Our target is an antitoxin of the MbcA/ParS/Xre family from Alteromonadales: MIKNGSTKTFLLKYQESNDMPVRAINFKPSRSTKLKLRALAKRYEVSITIDESESEKVFVRVMKILQPDYAMNFQISDRSSLYEEIEEKVGEVIMCYRMKLPIVLFNELNKQFKQKHSLIARWFRRPKAPLEGKRPIDVLKEDGGLDKIMGMLERMKTGDFS

We start from this 71-residue minibinder: MSEKEFKKEFKKLLKKLKKMIKKYGFEKVEEEIEKEIIKFAKKTGDPELAKKGVISLQFAILQYLQFGKDD

Here is the predicted structure of the unmutated complex.
Amino acid sequence: MIKNGSTKTFLLKYQESNDMPVRAINFKPSRSTKLKLRALAKRYEVSITIDESESEKVFVRVMKILQPDYAMNFQISDRSSLYEEIEEKVGEVIMCYRMKLPIVLFNELNKQFKQKHSLIARWFRRPKAPLEGKRPIDVLKEDGGLDKIMGMLERMKTGDFS
Amino acid sequence: MSEKEFKKEFKKLLKKLKKMIKKYGFEKVEEEIEKEIIKFAKKTGDPELAKKGVISLQFAILQYLQFGKDD
Repeated sequence: MIKNGSTKTFLLKYQESNDMPVRAINFKPSRSTKLKLRALAKRYEVSITIDESESEKVFVRVMKILQPDYAMNFQISDRSSLYEEIEEKVGEVIMCYRMKLPIVLFNELNKQFKQKHSLIARWFRRPKAPLEGKRPIDVLKEDGGLDKIMGMLERMKTGDFS
Repeated sequence: MSEKEFKKEFKKLLKKLKKMIKKYGFEKVEEEIEKEIIKFAKKTGDPELAKKGVISLQFAILQYLQFGKDD
């Protein structure tokens, strides 16, 4: 339940669990970049929020509107490529949302498939022997399915023979 | 509240909140925005819908403060 409280406490309360700095430290992109980010957010119905820490590190959260389980928080690695880095993350969030692929699973697959998203999508939809011939997308619908898939991926790391 | 009703009410409220910010400035209306968000959360009647809506409103407002203001 949402409690009554000061406006700042209320707004900041929901940011604490996302490792996002307080909104008072603001990043101010150029007008051109601002317009591009607004268009991107509108097109995919995501929120894009950017914050610059005291050490000038730039943090971004991309979240599918009304679907907060589909969100990514990340740090910008190269400020000259800020729009492109955000655009890539928007694509990843939208891919996960459309595929019903949990973000924690995506992050693991992204590591193992070295960011080859088409291979991740293909893997997710094809039957797997360790899953008794079921597709990962179907296993996720079962109780404990995510844990089962994550356990399978952990065992594969030891041999690297998937 | 149905998911279609929820989405419609979310969009309506967000538009209202952006208008308030544009007209008065965020600092003057911050408390009233919080009141409106709490009312919306209660109206959903569903803790999970309330959570989704509140989180989305807060981040949409933060985005508006960064990118939505005119030059």

The site combines helices, strands and a loop. The binder's third helix runs from the target's Tyr14, across strand residues such as Ile48 and Met63, to Leu37 and Arg38. Its first helix meets the target loop at Ile65 and Leu66. Every structure and binding outcome we discuss is computed, and none is measured.

We begin with two mutations in the binder's third helix, Leu62 to Glu and Phe67 to Pro. Leu62 only grazes target Thr49, while Phe67 nestles among target Pro29, Lys34, Leu37, Arg38, Ile48 and Ile50. Against the starting design, the pair likely loses heavily on binding. No reliable pose emerges. Proline may empty the pocket and distort the helix, but we cannot separate its effect from the glutamate's.

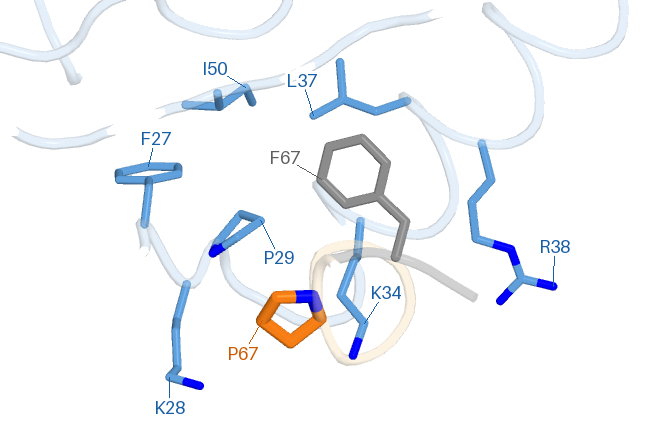
Phe67 to Pro is overlaid on the earlier pose near target Leu37 and Arg38, with the old side chain gray, the new orange and the target blue. Only one of the repeated predictions is pictured each time, with dashes for its possible hydrogen bonds; the text goes by what most predictions agree on, which may be fewer bonds.

Now take Lys52 to Arg, where the third helix rests on target Pro68. Predicted affinity rises, making this the current lead. Arginine keeps that contact and hydrogen-bonds to the backbone of target Leu66, probably helped by its longer reach.

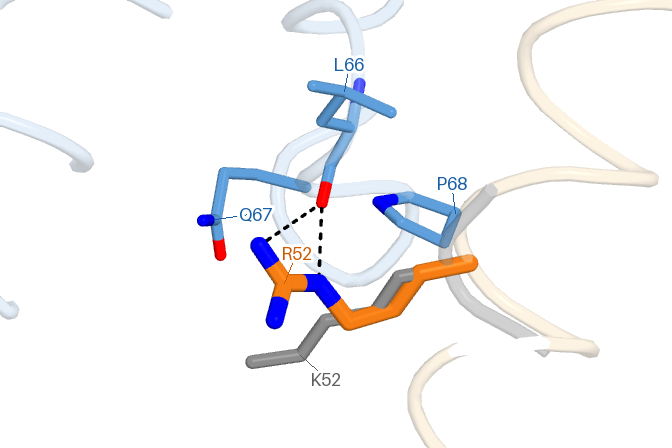
Lys52 to Arg appears beside target Leu66, Gln67 and Pro68.

Further along, we change Gln66 to Met. The glutamine touches target Ile25 and hydrogen-bonds to the target backbone at Phe27 and Ile50. The computed verdict is severe impairment. The binder has no dependable placement, plausibly because methionine cannot replace the amide's hydrogen bonds.

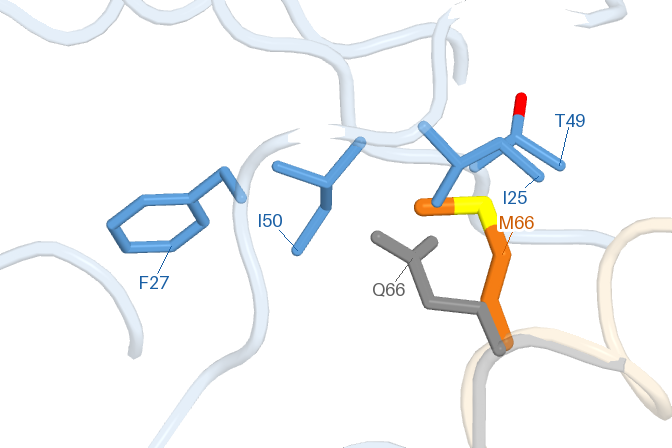
Gln66 to Met is overlaid on the earlier pose near target Ile25, Phe27 and Ile50.

In the binder's first helix, Phe10 to Trp enlarges a ring lying against target Ile65 and Leu66. We estimate that this greatly diminishes binding. There is no trustworthy complex to inspect, though tryptophan may simply be too bulky.

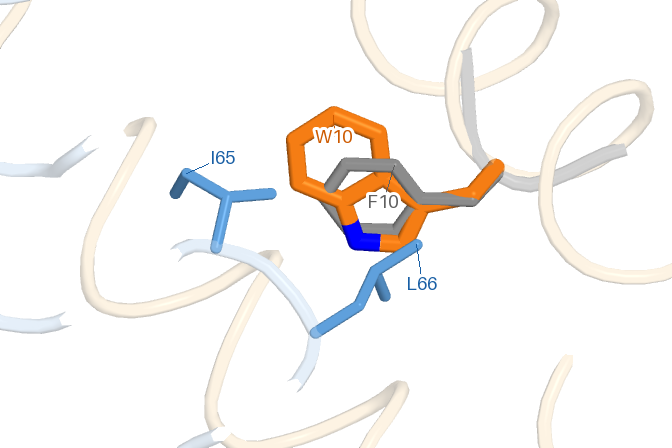
Binder Phe10 to Trp is overlaid on the earlier pose beside target Ile65 and Leu66.

Gln58 to Ile alters a third-helix residue that just brushes the target's Phe10 and Tyr14. Against the current lead, it likely wins on binding, and we carry it forward with Arg52. Isoleucine settles against target Leu11 and Tyr14, a hydrophobic patch that presumably prefers it to an amide. Binder Phe26 and Glu34 also gain contact with target Leu11 and Phe10, respectively.

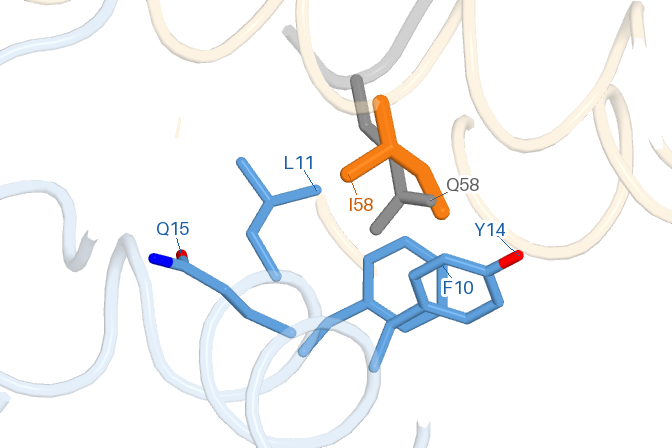
Gln58 to Ile faces target Phe10, Leu11, Tyr14 and Gln15.

Consider Gln63 to Phe, in the same helix. The glutamine touches target Ser47 and hydrogen-bonds to the backbone of target Ile48. Modelled affinity falls sharply. The ring reaches target Arg38, Ala41 and Ile48, but the hydrogen bond disappears and binder Phe67 loses touch with Ile48. The new packing apparently cannot compensate.

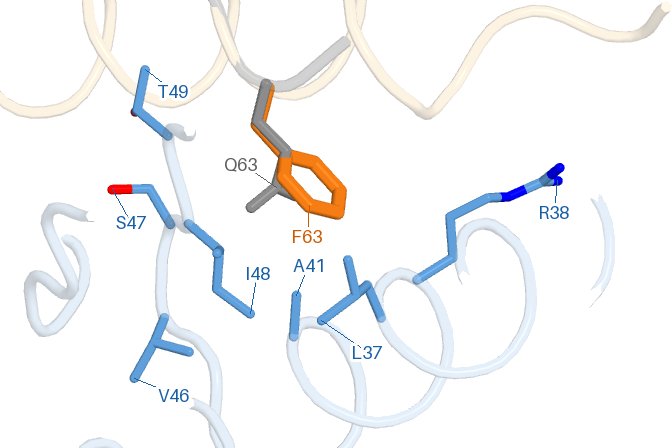
Gln63 to Phe sits among target Arg38, Ala41, Ser47 and Ile48.

Ser56 to Ala removes a third-helix hydroxyl that bonds to the backbone of target Leu66. The prediction is a large impairment of binding. Alanine still touches Leu66, so the missing hydrogen bond is the likely cause, although packing on target Leu11 and Tyr14 also thins.

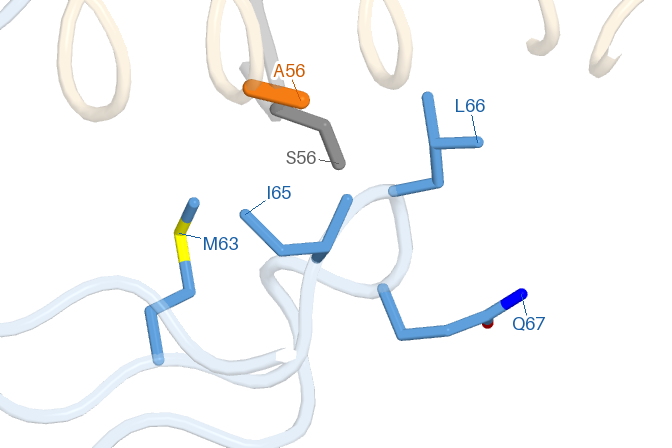
Ser56 to Ala lies near target Ile65 and Leu66.

Next we combine Ser56 to His with Phe59 to Gly, replacing that same hydroxyl and a nearby ring resting on target Met20, Arg61 and Met63. We estimate much weaker binding. No convincing pose is found. Histidine might crowd the target loop, and glycine might leave a cavity or loosen the helix.

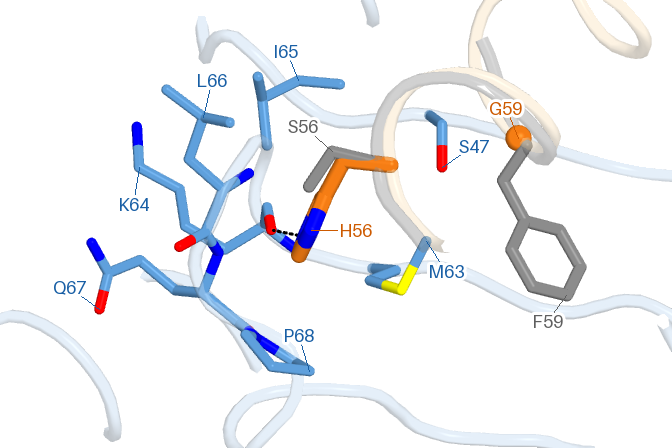
Ser56 to His and Phe59 to Gly appear with target Met63 and Leu66.

In the second helix, Glu30 to Asp shortens a side chain touching target Thr7. This variant likely loses badly to the current lead. Its placement is uncertain, and so modest a contact does not explain so large a loss.

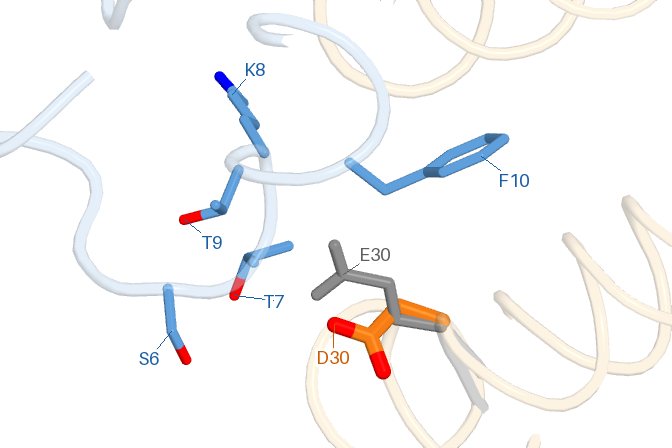
Glu30 to Asp is overlaid on the earlier pose near target Thr7 and Thr9.

Then comes Leu62 to Val, where the leucine now leans on target Leu11. Predicted affinity holds steady, so we keep leucine. Valine touches target Thr7, Leu11 and Thr49, while binder Phe26 and Ile55 let go of target Leu11 and Tyr14. Perhaps gains and losses cancel.

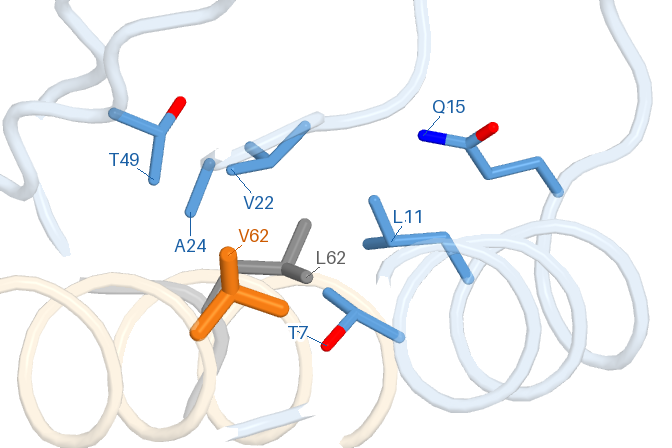
Leu62 to Val is shown with target Thr7, Leu11 and Thr49.

Lys7 to Ile changes a first-helix residue that skims target Leu66. The computed verdict is essentially no change, and lysine stays. Isoleucine rests against Leu66, binder Glu34 gains a salt bridge to target Lys13, and binder Phe26 leaves target Leu11. Extra packing at this edge seems to buy little.

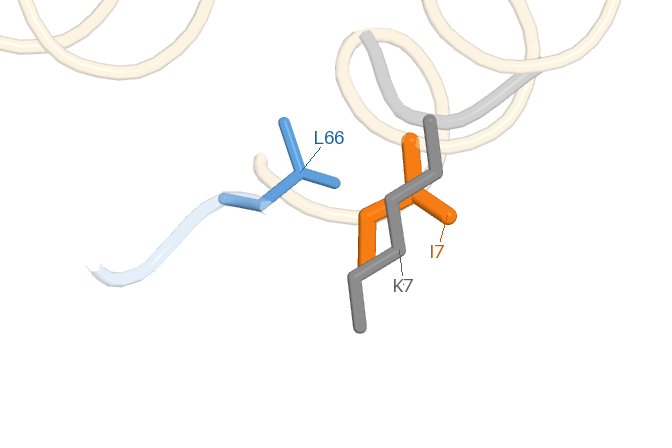
Lys7 to Ile sits beside target Leu66.

With Phe67 to Ile, we return to the ring in the pocket around target Leu37, Arg38 and Ile50. We estimate that binding is greatly diminished. No reliable complex results, which suggests that hydrophobicity alone is insufficient and the ring's size and shape matter.

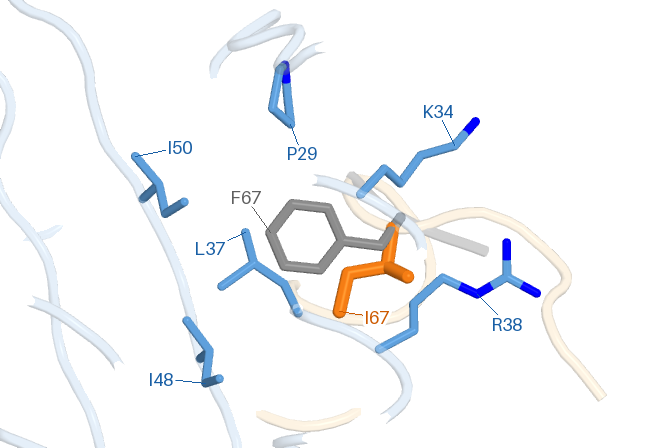
Phe67 to Ile is overlaid on the earlier pose among target Leu37, Arg38 and Ile50.

In the binder's tail, Lys69 to Asn replaces a residue in glancing contact with target Lys34. It likely ties with the current lead, and we leave it behind. Its backbone hydrogen-bonds to target Arg38, and binder Asp71 pairs with target Lys42, but reduced packing on target Leu11 and Tyr14 may offset this.

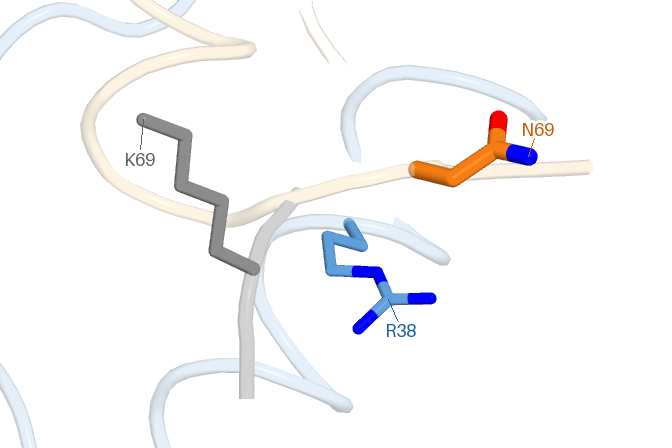
Lys69 to Asn appears by target Arg38, with the earlier binder overlaid on the new pose.

Phe59 to Thr takes away the ring covering target Met20, Arg61 and Met63. Expected affinity drops steeply. Threonine still reaches Met20 and Met63 and hydrogen-bonds to target Ser47, but loses Arg61. A small polar group seems a poor substitute for a broad aromatic face.

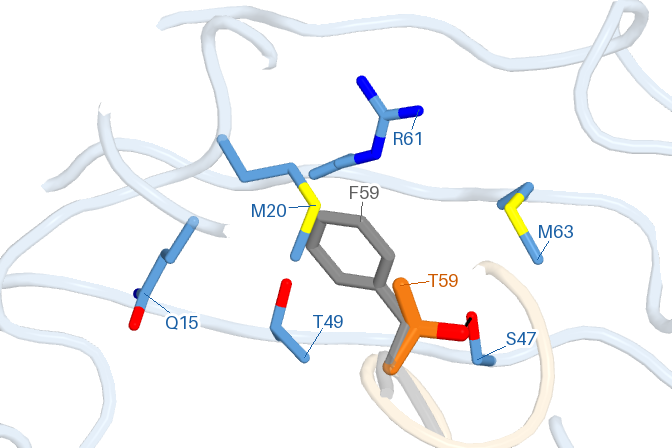
Phe59 to Thr faces target Met20, Ser47, Arg61 and Met63.

Gln63 to Leu revisits the amide bonded to the backbone of target Ile48. The predicted verdict is severely impaired binding. We get no dependable pose. Leucine, like phenylalanine, has a side chain that cannot make that bond, which may explain both results.

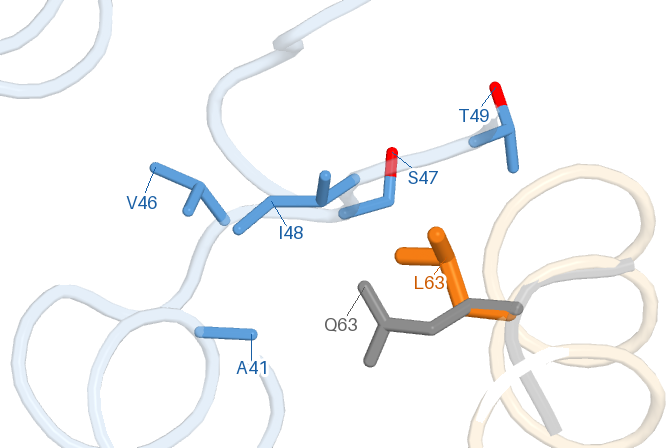
Gln63 to Leu is overlaid on the earlier pose near target Ser47 and Ile48.

Now we pair Lys11 to Tyr with Leu62 to Lys. Lys11, in the first helix, has no consistent target partner, and Leu62 touches target Leu11. Predicted affinity rises, and both mutations join the current lead. Tyr11 hydrogen-bonds to target Glu45. Lys62 lies along target Thr49, hydrogen-bonds to target Gln15 and forms a salt bridge with target Asp51. Elsewhere, packing grows at target Thr9, Phe10 and Tyr14, while binder Gln63 loses target Ser47. Matching these polar partners plausibly helps, and Asp51 might have repelled the earlier Glu62, but neither mutation can take sole credit.

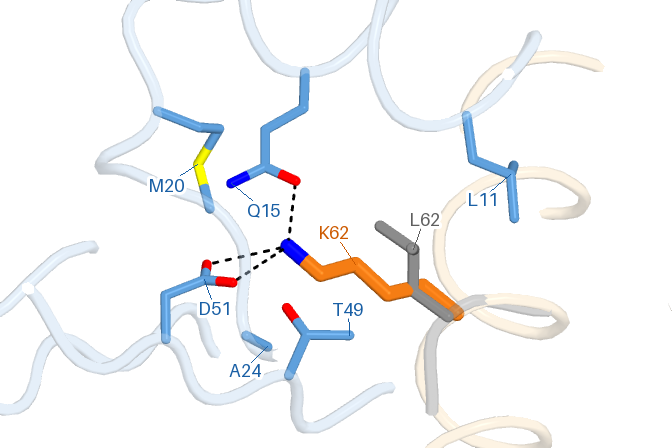
Leu62 to Lys is shown with target Gln15, Thr49 and Asp51.

Take Glu30 to Gln together with Phe59 to Tyr. Glu30 now touches target Thr9, and Phe59 covers target Tyr14, Met20, Arg61 and Met63. We estimate little change in binding, so neither is kept. Gln30 hydrogen-bonds to target Ser6, while Tyr59 trades target Tyr14 for Thr49. Preserving length at one position and a ring at the other may be why the pair is tolerated.

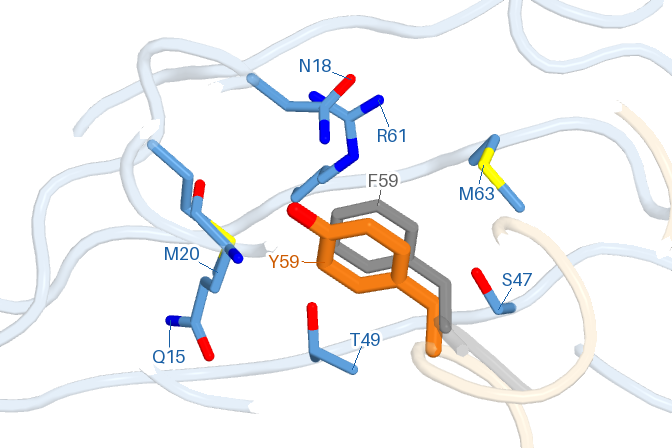
Phe59 to Tyr lies against target Met20, Thr49, Arg61 and Met63.

The best design overall carries Lys11 to Tyr, Lys52 to Arg, Gln58 to Ile and Leu62 to Lys. Its interface is confidently modelled, and it is predicted to bind far better than the start. Here is its sequence: MSEKEFKKEFYKLLKKLKKMIKKYGFEKVEEEIEKEIIKFAKKTGDPELAKRGVISLIFAIKQYLQFGKDD

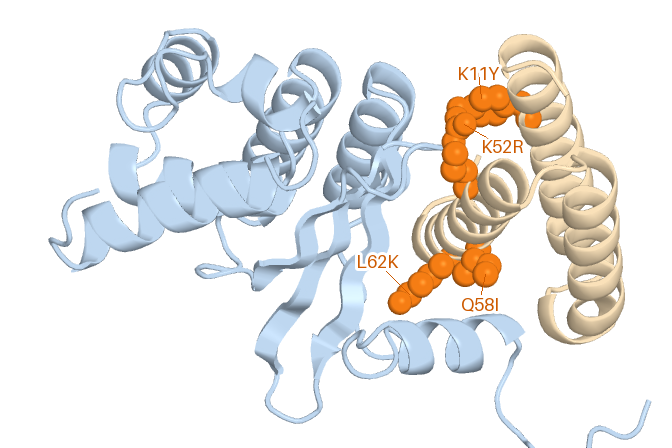
The final complex shows the target in pale blue, the binder in pale orange and the mutated side chains as orange spheres.

So what does this target want? The predictions favor a third helix whose side chains hydrogen-bond to the target backbone: Arg52 and Ser56 to Leu66, Gln63 to Ile48, and Gln66 to Ile50. Around these they favor well-fitted hydrophobic groups, with binder Phe67 in its pocket, an aromatic ring at 59, Ile58 on target Leu11 and Tyr14, and binder Phe10 against the target loop. As a pair, binder Tyr11 and Lys62 suit the target's acidic Glu45 and Asp51.

Binder positions 7 and 69 look more forgiving. The predictions warn against trading the backbone-binding side chains for hydrophobic ones, removing the rings at 59 or 67, enlarging the ring at 10, and shortening Glu30.